Scientist: An arginine stands out on one helix of our target, a C2H2-type domain-containing protein from an Acidobacteriota bacterium. The binder is a nanobody.

Target: MPNYRCPMCRKICAEHLDLARHYLGQTDKKHKEWLKTQGLSYAALIKAQVTEFGNKGYEALAEVLKKEATVIDEI

Starting nanobody: DVQLQASGGGSVQAGGSLRLSCVASQNISRFNLMGWYRQVPGSQRERVALIMADYIYYAGSVEGRFTISRDNAKNSIYLQMNNLKPEDSAVYYCRADRDREYWGQGTQVTVSS

Folding the sequences together gives this model.
Amino acid sequence: MPNYRCPMCRKICAEHLDLARHYLGQTDKKHKEWLKTQGLSYAALIKAQVTEFGNKGYEALAEVLKKEATVIDEI
Amino acid sequence: DVQLQASGGGSVQAGGSLRLSCVASQNISRFNLMGWYRQVPGSQRERVALIMADYIYYAGSVEGRFTISRDNAKNSIYLQMNNLKPEDSAVYYCRADRDREYWGQGTQVTVSS
Repeated sequence: MPNYRCPMCRKICAEHLDLARHYLGQTDKKHKEWLKTQGLSYAALIKAQVTEFGNKGYEALAEVLKKEATVIDEI
Repeated sequence: DVQLQASGGGSVQAGGSLRLSCVASQNISRFNLMGWYRQVPGSQRERVALIMADYIYYAGSVEGRFTISRDNAKNSIYLQMNNLKPEDSAVYYCRADRDREYWGQGTQVTVSS
């Protein structure tokens, strides 16, 4: 089963939702700026995640990561 | 594996204060979302206070009375609860996210009139 690597660091997760959770925990400039290149706002995603029911912030980012994260077939 | 241990609950009269603590088994600087939920029997667990990066959320019913904080050196998050009301009575659970959601066992808060 594949794993997925963060576009901006070496973190690997088994699911895109978990990768999104990792990503939004990163506060450095590189991670924040990459979101802008994808048409996303770090502040808006954080706000959605903490103010809305469920995992709306993580889910929105996970959809982008399905397209952009590196697929790792074997670890 | 991450374990969360919540403590600090107890019985108090209305108008009183309590401070809840949640200690993580791993460094909390790597967690992105952390906070407190509460649940009364027969109801869904509800959000009380959440912190993620620079953003803090409080439920309307507790805003101005409760304060969430974190202390990375002690691997802990706290909930300072002031001016407690009987409707604040519940089991309080801490939550922390890293690679997945982690939950503490809960600590009972009982506020009597």

How do they meet?

Colleague: That arginine, Arg21, forms a salt bridge with Asp97 in the binder's CDR3 loop. The binder's CDR2 covers a largely hydrophobic target patch around Ile46 and Val50, while CDR1 lies against target Gly25. Numbering is sequential along each chain, with no antibody scheme. All structures and binding effects here are computed predictions, not experimental results.

Scientist: Round one combines F31L and N32H in the binder's CDR1 with D99S in CDR3. What happens?

Colleague: Predicted affinity is higher, so this becomes the parent, the design that further changes build on. Binder His32 still rests on target Gly25 but loses the asparagine's hydrogen bonds to target Tyr58 and the Arg21 backbone. Binder position 99 loses its backbone hydrogen bond to that arginine, and position 31 has no steady contact before or after. These contacts don't explain the gain.

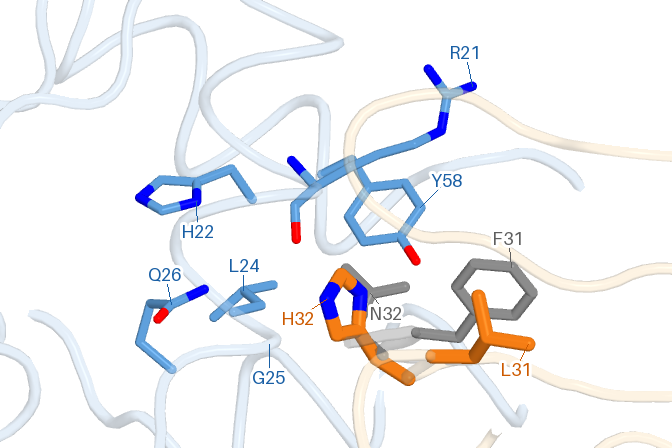
N32H and F31L near target Arg21, Gly25 and Tyr58, with old side chains gray, new ones orange and target residues blue. Here and below, any dashes link polar atoms that lie close in one sampled model; the text counts only contacts that most of the models share.

Scientist: What about M52Y, A53V and Y55L, all in CDR2?

Colleague: They leave predicted affinity far lower, with no reliable pose. In the parent, Met52 packs against target Leu24, Ile46 and Val50, and binder Tyr55 covers target Ala43, Ile46, Lys47 and Val50. Reshaping both may spoil the hydrophobic fit, though no single change can be blamed.

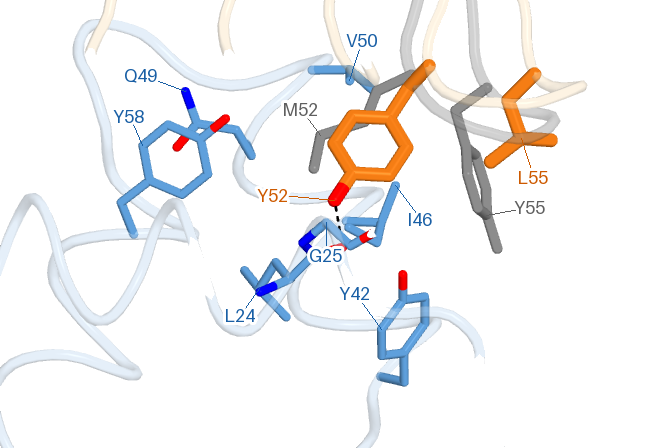
M52Y and Y55L beside target Leu24, Ile46 and Val50.

Scientist: And Y55H and I56L in CDR2, with D97T?

Colleague: Predicted affinity is much lower, and the binder's placement is uncertain. Threonine cannot reproduce the salt bridge to target Arg21, and histidine offers less packing surface than tyrosine. Either could matter, as could the leucine.

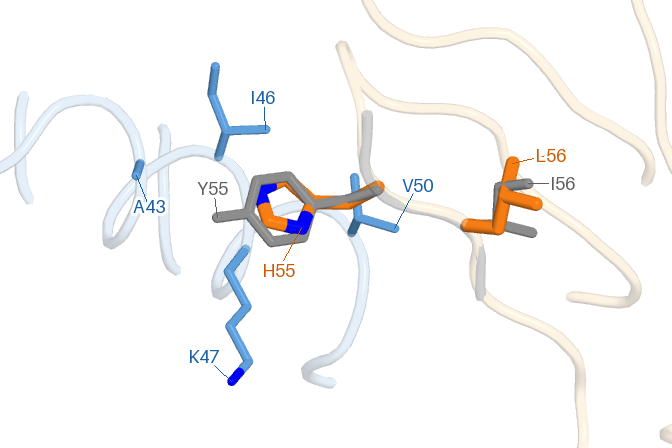
Y55H and I56L overlaid on the parent's pose, near target Ile46, Lys47 and Val50.

Scientist: What does I56F do alone?

Colleague: Predicted affinity is about the same, and the parent stays. The isoleucine only grazes target Val50, and phenylalanine merely brushes target Val50 and Thr51, so the larger ring apparently finds little to grip.

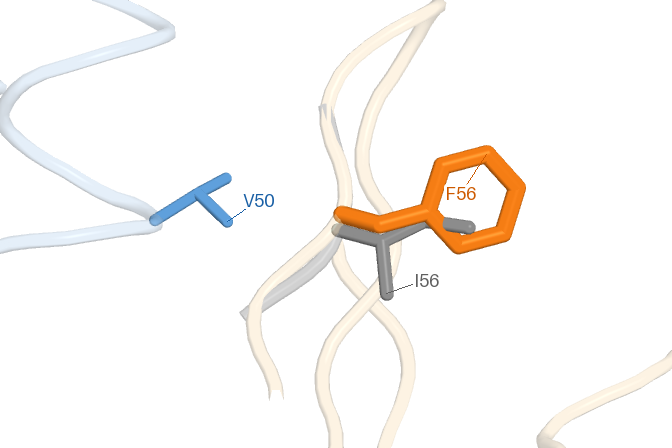
I56F beside target Val50.

Scientist: Suppose Y55G comes with D97W.

Colleague: Then predicted affinity is far lower, and no dependable pose emerges. Glycine removes the ring lying on the target helix, while tryptophan puts neutral bulk where a carboxylate meets target Arg21. Their effects can't be separated here.

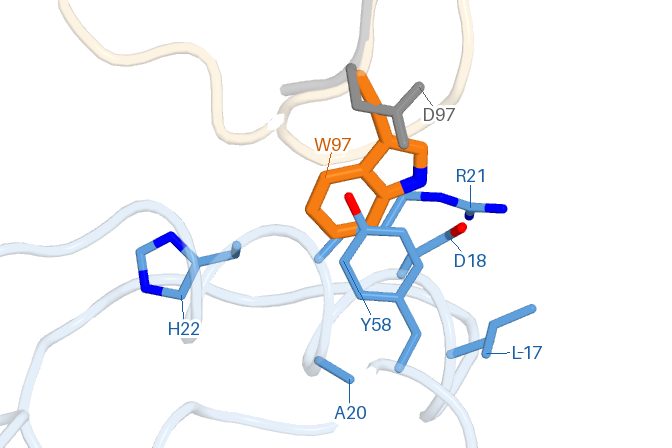
D97W overlaid on the parent's pose, near target Asp18, Arg21 and Tyr58.

Scientist: How does M52V fare?

Colleague: This one change makes predicted affinity much lower. Its pose is unresolved, but valine is short and branches near the backbone, so it probably cannot span target Leu24, Ile46 and Val50 as methionine does. Being hydrophobic seems insufficient here.

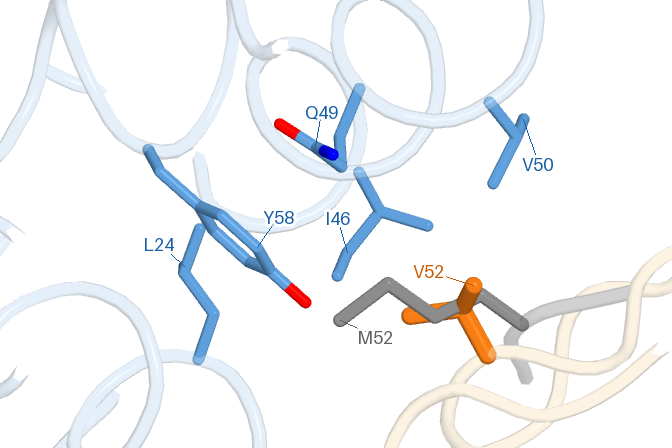
M52V among target Leu24, Ile46 and Val50.

Scientist: And M52F with Y57M, also in CDR2?

Colleague: Predicted affinity is essentially unchanged, so neither is kept. Binder Phe52 retains methionine's partners and adds target Gln49 and Tyr58, while binder Met57 lies on target Val50 and Thr51 just as tyrosine does. Binder His32 also picks up target Arg21. The pair seems to preserve the hydrophobic cover, but the extra contacts bring no net gain.

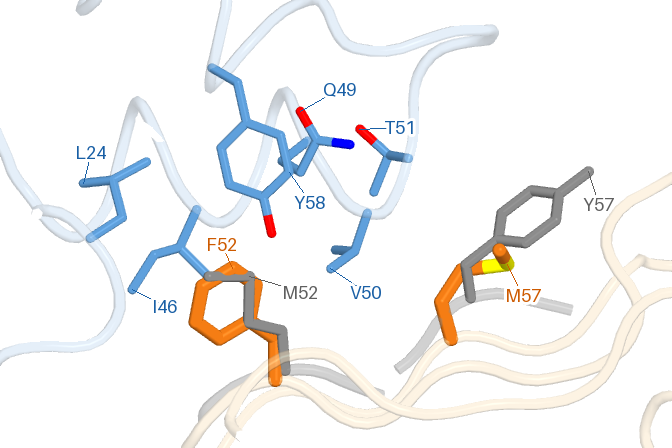
M52F and Y57M near target Leu24, Gln49, Val50, Thr51 and Tyr58.

Scientist: What comes of D97M by itself?

Colleague: Far lower predicted affinity, without a trustworthy pose. The parent's Asp97 packs against target Arg21 and Tyr58, pairing with the first's charge and hydrogen bonding to the second. Methionine could supply packing, so the missing polar interactions are the likely cause.

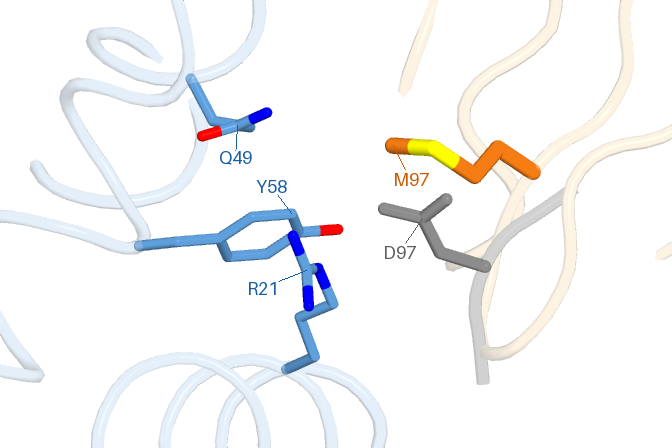
D97M near target Arg21, Gln49 and Tyr58.

Scientist: And D97E?

Colleague: Predicted affinity is lower, though the drop is smaller than with methionine. Glutamate keeps the charge but adds a methylene, which may carry it past the spot where aspartate engages both target Arg21 and Tyr58. With the pose uncertain, that remains an inference.

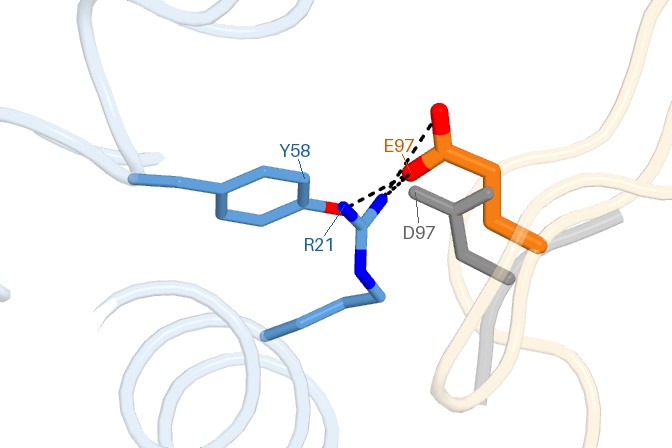
D97E beside target Arg21 and Tyr58.

Scientist: What does Y57D give?

Colleague: Lower predicted affinity, and no settled placement. The parent's tyrosine rests on target Val50 and Thr51, as methionine can in the M52F pairing. A short, charged aspartate is probably a poor cover for that surface, since it is costly to strip of water.

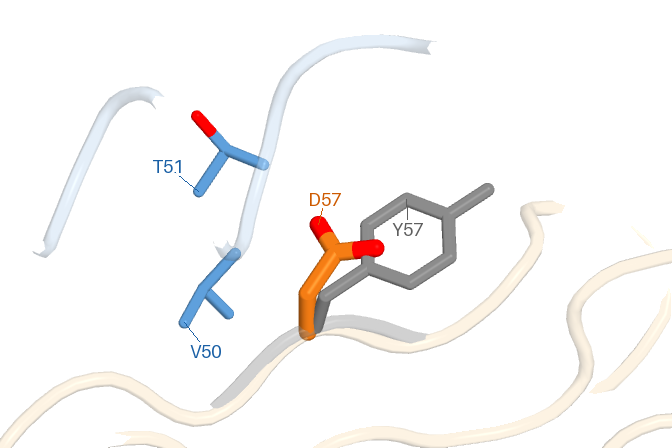
Y57D overlaid on the parent's pose, beside target Val50 and Thr51.

Scientist: How about I56G?

Colleague: Predicted affinity comes out lower, and the pose is unreliable. Isoleucine's faint contact with target Val50 hardly explains that. Since phenylalanine is tolerated, a substantial side chain may help hold CDR2 in shape, where glycine lets it flex.

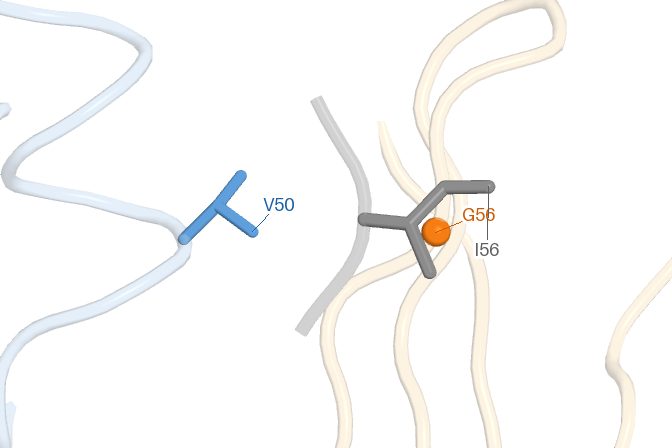
I56G overlaid on the parent's pose, near target Val50.

Scientist: The next round pairs L33I in CDR1 with R98Y in CDR3. What follows?

Colleague: For that pair, predicted affinity is far lower, with no clear binding geometry. In the parent, Leu33 only skims target Gln49, Val50 and Tyr58, and binder Arg98 scarcely reaches target Arg21 and His22. Such light contacts don't account for the loss, although altered loop shape might.

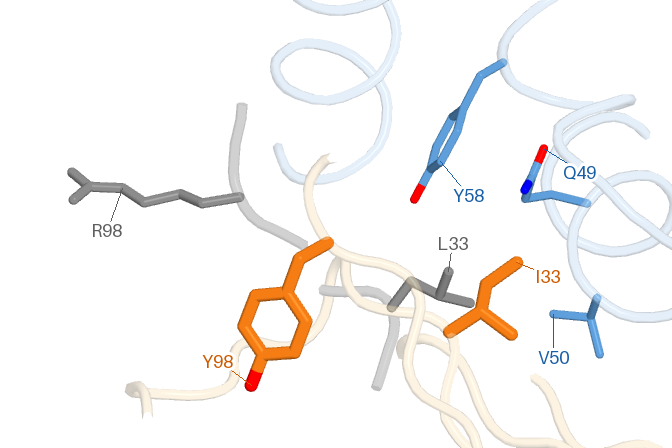
L33I and R98Y, with target Gln49, Val50 and Tyr58.

Scientist: What about A53V, Y55H and D97Y together?

Colleague: Predicted affinity ends up much lower, and the complex can't be modelled with confidence. Binder Ala53 only grazes target Ile46, but the other changes replace a well-packed ring and the acid facing target Arg21. Losing that acid is a plausible contributor, given D97M.

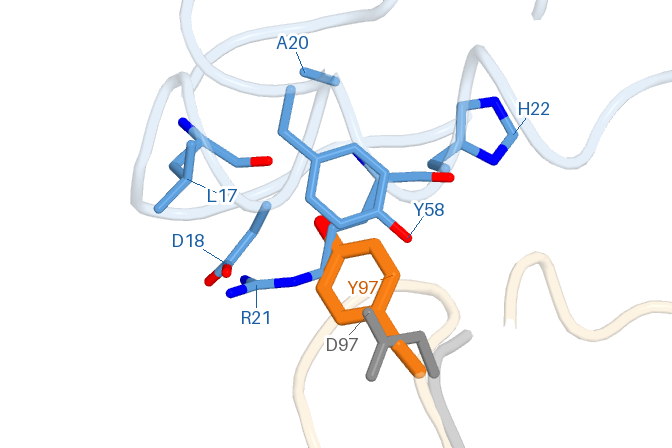
D97Y overlaid on the parent's pose, near target Asp18, Arg21 and Tyr58.

Scientist: And Y55P alone?

Colleague: With proline, predicted affinity is far lower and the pose is undetermined. Its small ring is unlikely to cover target Ala43, Ile46, Lys47 and Val50 as tyrosine does. Proline also constrains the backbone, so distortion of CDR2 may add to the lost packing.

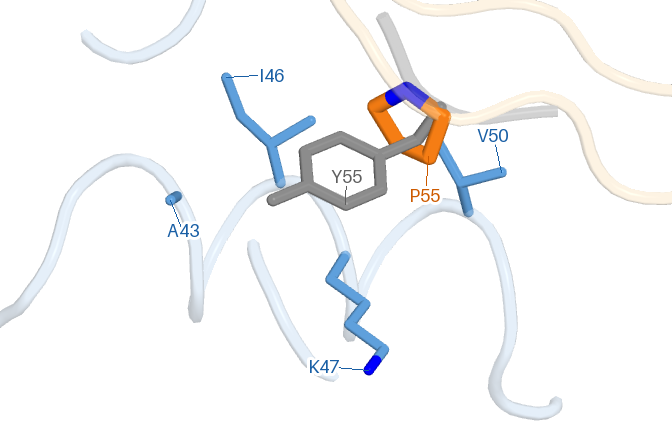
Y55P overlaid on the parent's pose, beside target Ala43, Ile46, Lys47 and Val50.

Scientist: What does S29N do in CDR1?

Colleague: Predicted affinity is far higher, and this becomes the parent. Serine has no steady target contact, whereas the longer asparagine hydrogen bonds to the backbone of target Gly25. Binder Leu31 now settles against target Gly25, Thr27 and Tyr42, while binder His32 leaves that glycine. The new bond may seat the loop so that the leucine can pack.

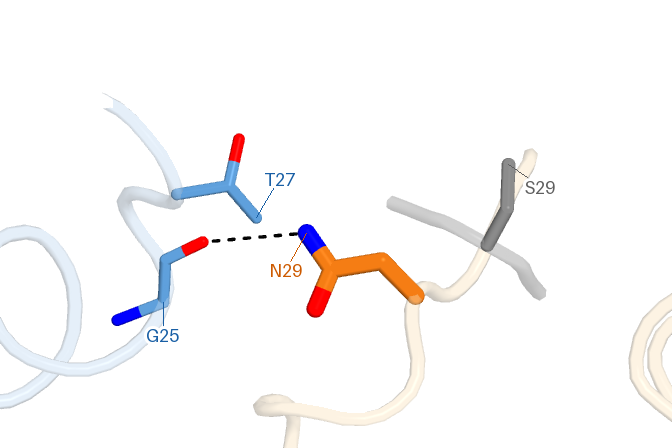
S29N near target Gly25 and Thr27.

Scientist: On that parent, how does D97W fare alone?

Colleague: Its predicted affinity is much lower, with no convincing pose. Tryptophan cannot replace the aspartate's salt bridge to target Arg21, and its bulk may disrupt the contact with target Tyr58. The new CDR1 contacts apparently don't compensate.

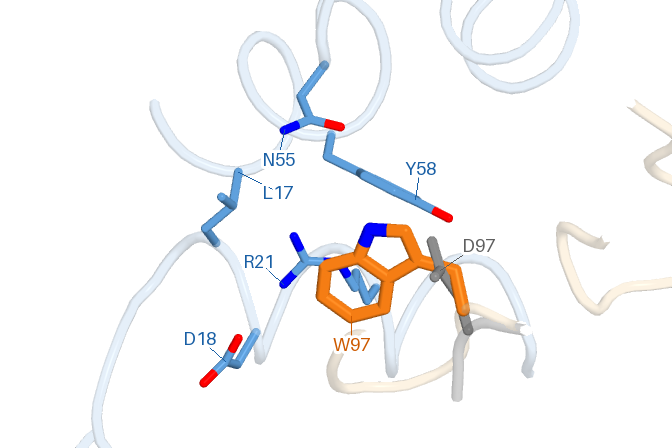
D97W overlaid on the parent's pose, near target Arg21, Asn55 and Tyr58.

Scientist: And M52F with S99D?

Colleague: Together they make predicted affinity far lower. Binder Asp99 gains a salt bridge to target Lys11, which serine only brushes, and binder Phe52 keeps target Leu24, Ile46 and Val50 but loses Gln49. Meanwhile CDR1 rearranges: His32 engages target Arg21 and Gly25, binder Asn29 loses its hydrogen bond, and binder Leu31 leaves target Gly25 and Thr27. Those losses may outweigh the new salt bridge, but which change causes them is unclear.

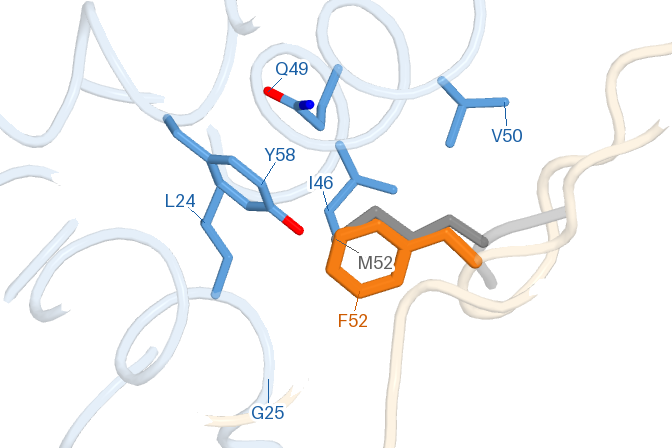
M52F among target Leu24, Gly25, Ile46, Gln49 and Val50.

Scientist: What about R98L and E101S in CDR3?

Colleague: Predicted affinity is higher, and both are carried forward. Binder Leu98, like the arginine it replaces, only skims target Arg21 and His22. Binder Ser101 hydrogen bonds to target Arg21 in place of glutamate's salt bridge. That trade doesn't obviously explain the gain, and neither change can take the credit alone.

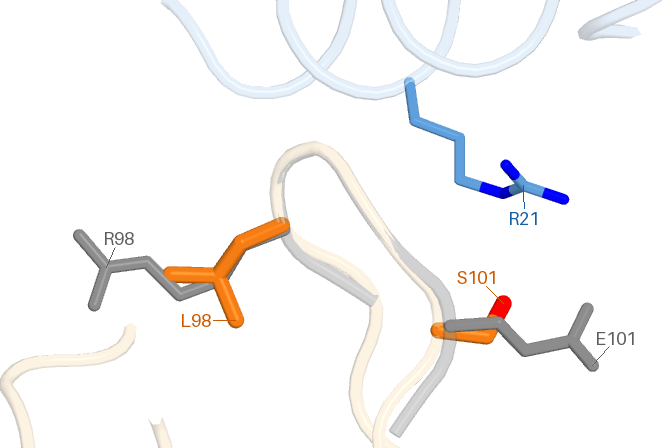
E101S and R98L beside target Arg21.

Scientist: Which design comes out best overall?

Colleague: The one carrying S29N, F31L, N32H, R98L, D99S and E101S. Its predicted affinity is far higher than the starting nanobody's, and its interface is modelled with confidence.

Its sequence is: DVQLQASGGGSVQAGGSLRLSCVASQNINRLHLMGWYRQVPGSQRERVALIMADYIYYAGSVEGRFTISRDNAKNSIYLQMNNLKPEDSAVYYCRADLSRSYWGQGTQVTVSS

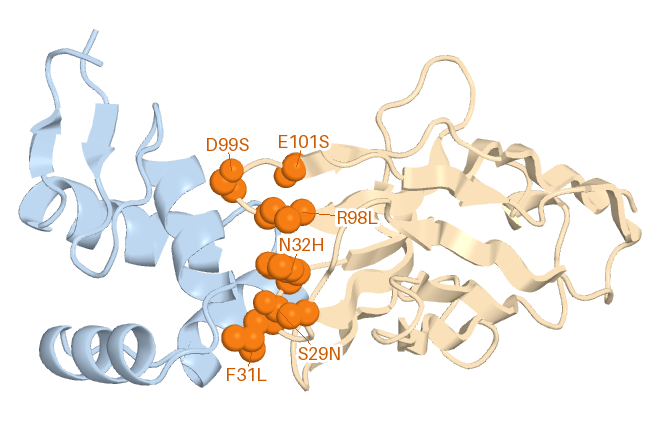
The whole final complex, with the target pale blue, the binder pale orange and side chains that differ from the start as orange spheres.

Scientist: So what does this target want from a binder?

Colleague: The predictions favor aspartate at binder position 97, engaging target Arg21 and Tyr58 together; even glutamate falls short. Nearby, binder Ser101 gives that arginine another polar partner.

Over the target's Leu24, Ile46 and Val50 patch, they favor long or aromatic side chains: the binder's Met52, Tyr55 and Tyr57. The binder's framework Arg47 adds hydrogen bonds to the target backbone at Val50 and Glu52. In CDR1, they favor Asn29 bonding to the backbone of target Gly25, with binder Leu31 packed alongside.

They argue against neutral replacements at binder position 97, valine at 52, proline at 55, glycine at 56 and aspartate at 57. Phenylalanine at 52 remains doubtful, tolerated in one pairing but not another. An added contact, even a salt bridge, seems a poor trade if CDR1 loses its hydrogen bond and leucine packing at target Gly25.